Designing a nanobody against a MaoC family dehydratase

A strand on a protein's surface poses a mixed chemical problem: its backbone offers hydrogen bonds, while its side chains need partners of suitable shape and charge. In this MaoC family dehydratase from Lichenihabitans, the site combines a strand running from G9 to S16 with helical residues, including small, nonpolar A68 and acidic E73. All structures and binding outcomes here come from computation, not measurement.

Target sequence: MFFEDVVVGETVQFGSHLFTAEEIVAFASRYDPQSFHMDEEAARTGPFGRLAASGWHTAAIWMKLNVAARQAEEGSGPMQVGPSPGFKSLKWIVPVFAGDTLSFASCVTGKRVTSKPDWGLVFSHCTGHKADGTVAFSFEGCVLWRRRPAADLTVSDLRIPSGS

Starting nanobody: QVQLVESGGGLVQAGGSLRLSCGASGTTLSGNPMGWYRQASGKQRELVASILPGSLINYADSVKGRFTISRDNAKNTVYLQMNSLKPEDTAVYYCKAQIEEGSLYKSYWGQGTQVTVSS

This is the structural model for those sequences.
Amino acid sequence: MFFEDVVVGETVQFGSHLFTAEEIVAFASRYDPQSFHMDEEAARTGPFGRLAASGWHTAAIWMKLNVAARQAEEGSGPMQVGPSPGFKSLKWIVPVFAGDTLSFASCVTGKRVTSKPDWGLVFSHCTGHKADGTVAFSFEGCVLWRRRPAADLTVSDLRIPSGS
Amino acid sequence: QVQLVESGGGLVQAGGSLRLSCGASGTTLSGNPMGWYRQASGKQRELVASILPGSLINYADSVKGRFTISRDNAKNTVYLQMNSLKPEDTAVYYCKAQIEEGSLYKSYWGQGTQVTVSS
């Protein structure tokens, strides 16, 4: 799937994940070792009142499922998705508690070619939501995507200067 | 094995109507995201209409008011009613479903059906 195949306006559901207490504690003990992410007793008096996943945990699961879904949709060719130059507006909107299942999706909000002929940019509104539809996690994503190889053009005009 | 089959395409005069059908086998469509896409010759594929979770329906601006997507769960079929057809609606129309399989959604496409609108 090349940049030209990306459909603007398309919402893609790519997976769901049950956040178990054991998993929440395992992640937090390594990457966000705050007591309200690691211990149910401490969480009762913490800011959320219950054991909650680290926000970084929900972001990591979004990426894991996004990659897994793309690999599952991959035909015989290599993936054409490149690195992300960054993201905007990361929000942990409501807590994700032990026992919650989140469903993860992205909606393509735009795409544009770049000055590099091999690469385009794809912009997406990326989400995780609870079973009742409440959005718990969102960000504005951006990723480089390989463009379909040009037809065999013998390009002899290398005199056009590229600007920075 | 999941299969989607489009039907109902053909040649039609401008201002006419067609109804496309997408029948599914090997799965149920109820509750799963569905969409109609089209690709004109030499153009990129575009979204025409979709049914998302929570029964949220979306249309491309170019077809709003003319096309209607619907689902018949008893027949395991999704429809696209196309009214007031224009020559620019000429394309191959594809049905897509996202089917939940374990913890992931997997996409399935139909083979496409040709719609040709003559002026």

Numbering is sequential along each chain, following no antibody scheme. Each step changes the working design, the best nanobody so far.

Step 1. Is Q98N+S103T predicted to be harmful or helpful to the complex? Very harmful. In the binder's CDR3 loop, Q98 rests against target V12 and hydrogen-bonds to the Q13 backbone, while S103 pairs backbone to backbone with target S16. The variant has no reliable placement. Shorter asparagine may fall short of the strand, though neither change is tested alone.

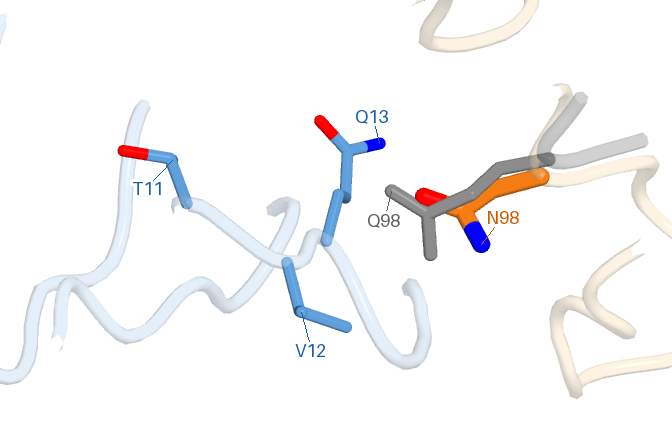
Q98N near target T11, V12 and Q13, with the old side chain gray, the new one orange and target residues blue. Each close-up shows one of several predicted models, with close polar atoms joined by dashes; the text follows the consensus of the predictions, so the two can differ.

Step 2. Would you expect T28D+S30G+S103T+S107R to loosen the binder's hold? No, the modelled hold tightens, and this becomes the working design. In CDR3, R107 replaces serine's hydrogen bonds to target E73 with packing and a salt bridge, a plausible source of the gain. T103 keeps the backbone bond to target S16, and CDR1 positions 28 and 30 make no lasting contact. The pose shifts, with binder Q98 leaving target V12 and gaining a bond to the T11 backbone.

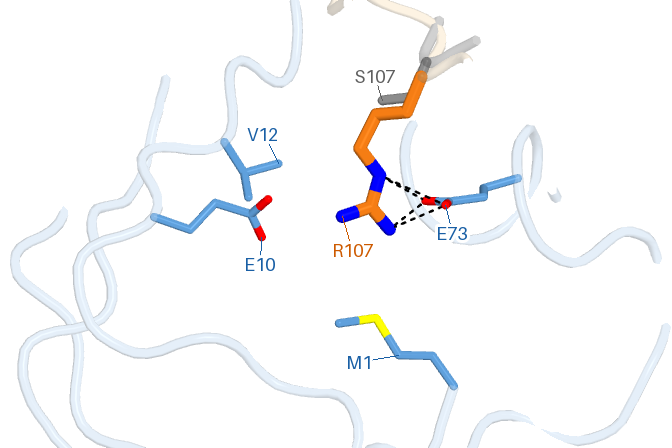
S107R with target E10, V12 and E73.

Step 3. Does K96L+L104K hurt or help predicted binding? It hurts badly. Binder K96 forms a salt bridge with target E10, and L104 lies against target A68. Removing the bridge's positive charge and placing a charge at a nonpolar contact could each explain why no dependable pose remains.

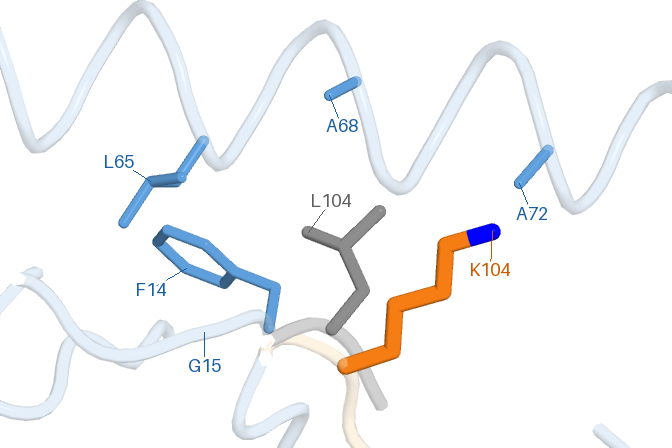
L104K with target F14, L65 and A68.

Step 4. Does Y105F+R107E push computed affinity up or down? Sharply down. Binder Y105 lies along target Q13, F14 and G15, bonding backbone to backbone with F14. Phenylalanine keeps its ring, whereas E107 sets a negative charge against target E73. Repulsion is the likelier reason that the placement becomes uncertain.

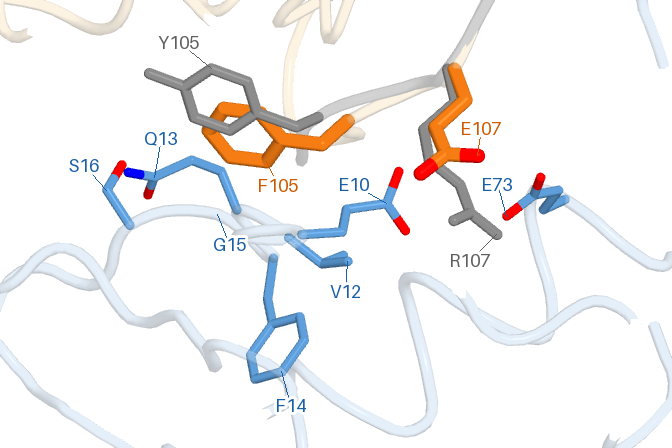
Y105F+R107E laid onto the earlier pose, near target Q13, F14 and E73.

Step 5. What is the call on P33A+Y105E: keep, cut or indifferent? Cut; predicted binding is much worse, with no credible pose. Binder P33, in CDR1, only grazes target Q13, so suspicion falls on exchanging Y105's broad ring for a flexible acid beside the strand.

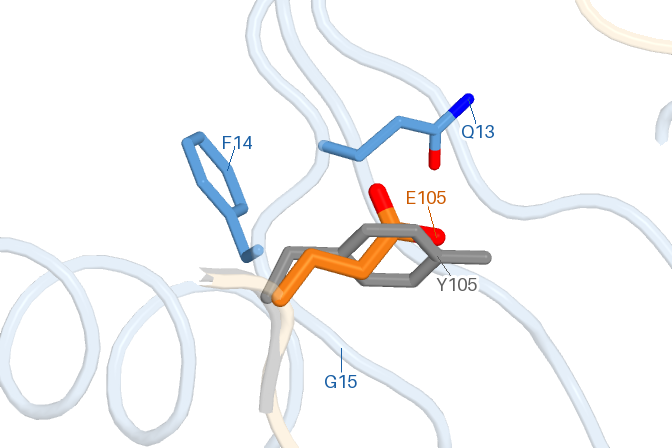
Y105E laid onto the earlier pose, beside target Q13, F14 and G15.

Step 6. Is T103M+Y105H harmful or helpful in the model? Strongly harmful. Both binder positions pair with the target backbone, at S16 and F14, and the variant finds no settled position. Methionine lacks threonine's strand-favoring branch and histidine has a smaller ring, so either might unsettle that pairing.

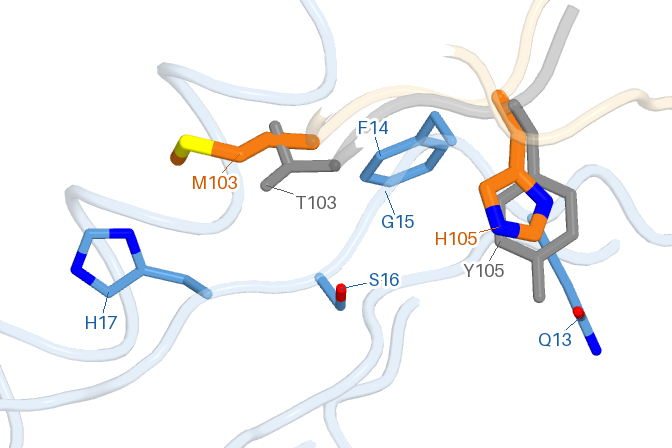
T103M+Y105H along target Q13 to H17.

Step 7. Should Q98N+R107Y loosen the predicted hold? Yes, greatly. The side chain bonding to the backbone of target T11 and Q13 is shortened, and tyrosine cannot form arginine's salt bridge with target E73. Either could account for the lack of a trustworthy pose.

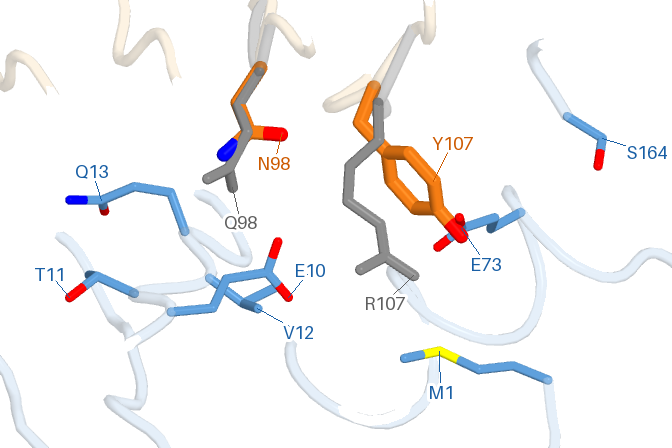
Q98N+R107Y laid onto the earlier pose, near target T11, Q13 and E73.

Step 8. Does L104R hurt or help modelled binding? It hurts severely. This change alone leaves the binder without a clear placement. Leucine's contact with target A68 apparently calls for a nonpolar group, a role that long, charged arginine fills poorly.

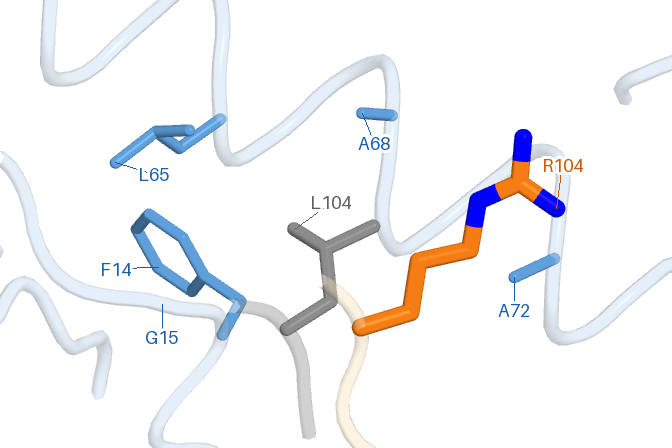
L104R with target F14, L65 and A68.

Step 9. Does K96Y+T103Q+Y105S+R107H move predicted affinity up or down? Far down. The binder gives up the charged side chains facing target E10 and E73, loses the ring along Q13 to G15, and alters the residue paired with S16. No convincing pose emerges, and the blame cannot be divided.

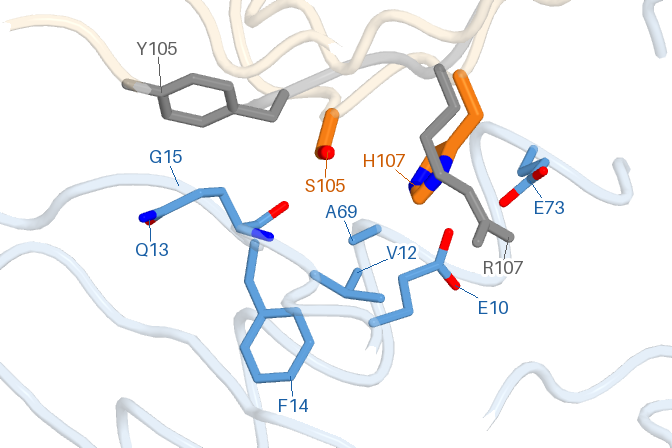
Y105S+R107H laid onto the earlier pose, near target Q13, F14 and E73.

Step 10. Keep or cut L52G+P53R+Q98R+L104A? Cut; computed binding falls steeply and the pose is unresolved. In CDR2, L52 rests on target T11 and P53 brushes target Q13. Glycine and alanine remove surface from the T11 and A68 contacts, while arginine at 98 may be too long for glutamine's bonds to the strand.

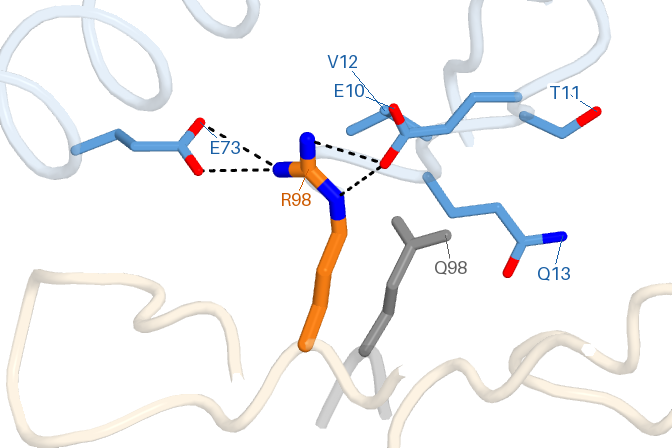
Q98R with target T11, V12 and Q13.

Step 11. Is E100M+Y105Q expected to harm or help the complex? It harms it greatly, leaving the placement in doubt. Binder E100, in CDR3, has only slight contact with target S16. Losing Y105's more extensive packing on the strand seems the likelier cause.

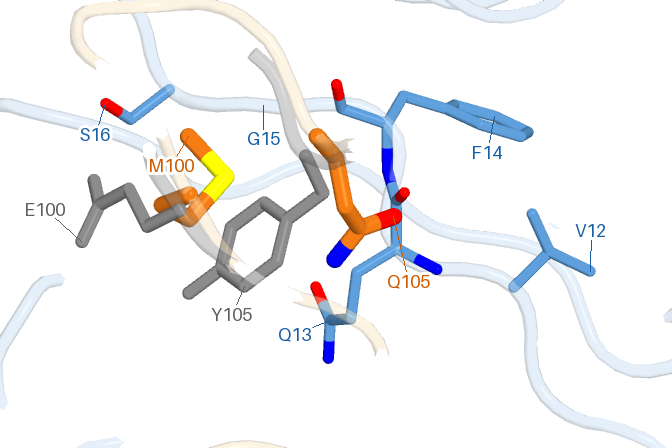
E100M+Y105Q laid onto the earlier pose, along target V12 to S16.

Step 12. Would you expect P33Y+S55G to loosen the hold? No, it is predicted to tighten, and both changes join the working design. Y33 lightly touches target E10 and T11 as well as Q13, while CDR2 position 55 stays clear of the target. Binder P53 now packs against target Q13, and R107 loses its packing against E73. A better seating of the loops is possible, but neither change can be credited alone.

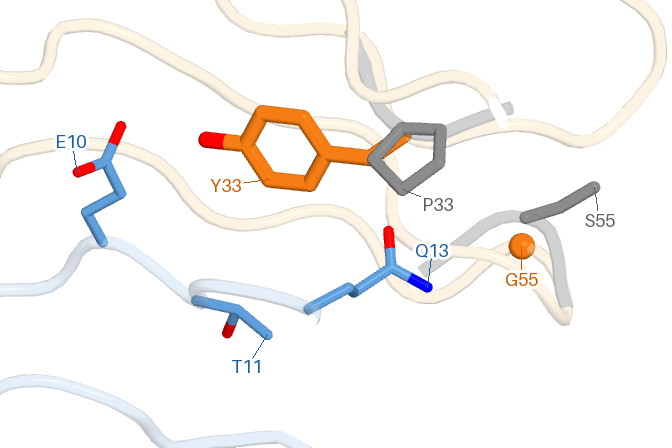
P33Y+S55G with target E10, T11 and Q13.

Step 13. Does L104S hurt or help computed binding? It hurts badly, and no firm pose survives. Small, polar serine presumably cannot cover target A68 as leucine does. Together with step 8, this suggests that both size and nonpolar character matter here.

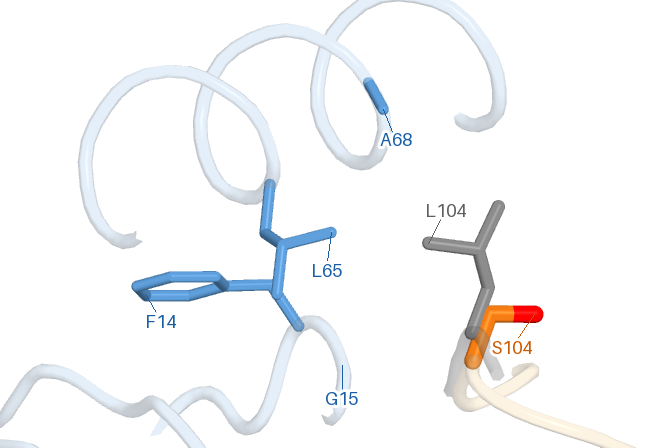
L104S with target F14, L65 and A68.

Step 14. Does L56K push predicted affinity up or down? Up, and it enters the working design. Neither leucine nor lysine at this CDR2 position touches the target consistently, so contacts do not explain the gain.

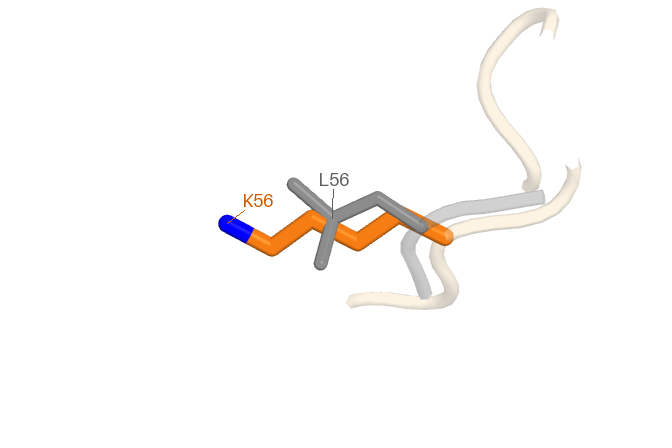
L56K, with no target residue close enough to be drawn.

Step 15. What is the call on G30S+Y33W+L104R+Y105F? Cut; modelled binding is much worse, without a reliable pose. Binder G30 makes no lasting contact, Y33 only skims the strand, and F105 retains a ring. L104R, facing target A68, was damaging alone in step 8 and may be enough to explain this.

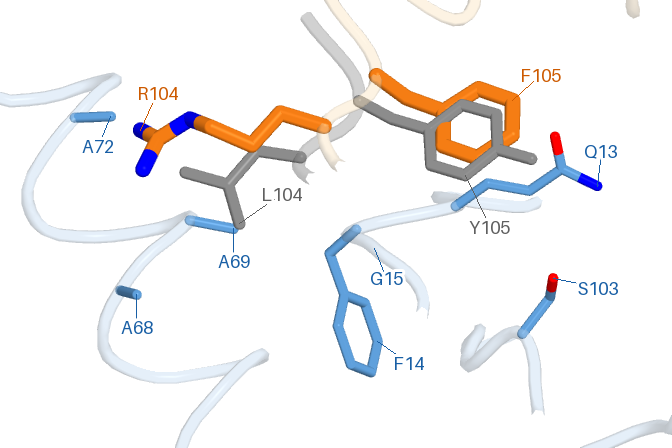
L104R+Y105F near target Q13, F14 and A68.

Step 16. Is P53Y+Y105N predicted to be harmful or helpful? Harmful, though less so than the earlier losses. Y53 trades proline's packing on target Q13 for a hydrogen bond through its own backbone. N105 keeps the backbone pairing with target F14 and the packing on Q13 and F14, adds a bond to the Q13 backbone, and loses G15. Binder R107 gains contact with target V12 but loses a bond to the Q13 backbone. The new hydrogen bonds apparently do not repay what is lost.

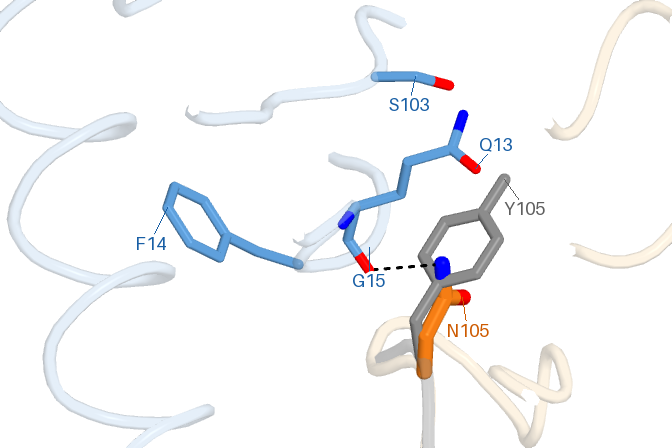
Y105N beside target Q13, F14 and G15.

The best design is the one from step 14, carrying T28D+S30G+P33Y+S55G+L56K+S103T+S107R. It is predicted to bind far better than the start, with a confidently modelled interface.

Final nanobody: QVQLVESGGGLVQAGGSLRLSCGASGTDLGGNYMGWYRQASGKQRELVASILPGGKINYADSVKGRFTISRDNAKNTVYLQMNSLKPEDTAVYYCKAQIEEGTLYKRYWGQGTQVTVSS

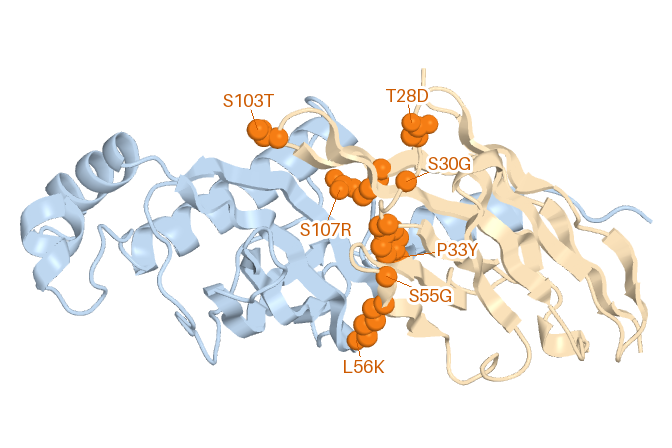
The final complex, with the target pale blue, the binder pale orange and side chains that differ from the start as orange spheres.

The predictions favor a binder whose CDR3 follows the target strand, with positive charges facing the nearby acids. K96 pairs with target E10, and R107 pairs with E73 while also bonding to the backbone of Q13 and A69. Along the strand, they favor glutamine at 98 to reach the T11 and Q13 backbone, threonine at 103 to pair with S16, and tyrosine at 105 to cover Q13 to G15. These preferences rest on combined changes. The clearest case is leucine at 104 against target A68, where arginine and serine each cause a large predicted loss alone.

Outside CDR3, binder P53 packs on target Q13. Framework Y37 meets target V7 and E10, and Q44 meets target E4 and K111, although neither binder residue was varied.

The predictions argue against a polar or charged residue at 104, against giving up the positive charges at 96 and 107, and against shortening Q98 or replacing Y105. They leave more freedom in CDR1 and CDR2, at positions that touch the target lightly or not at all.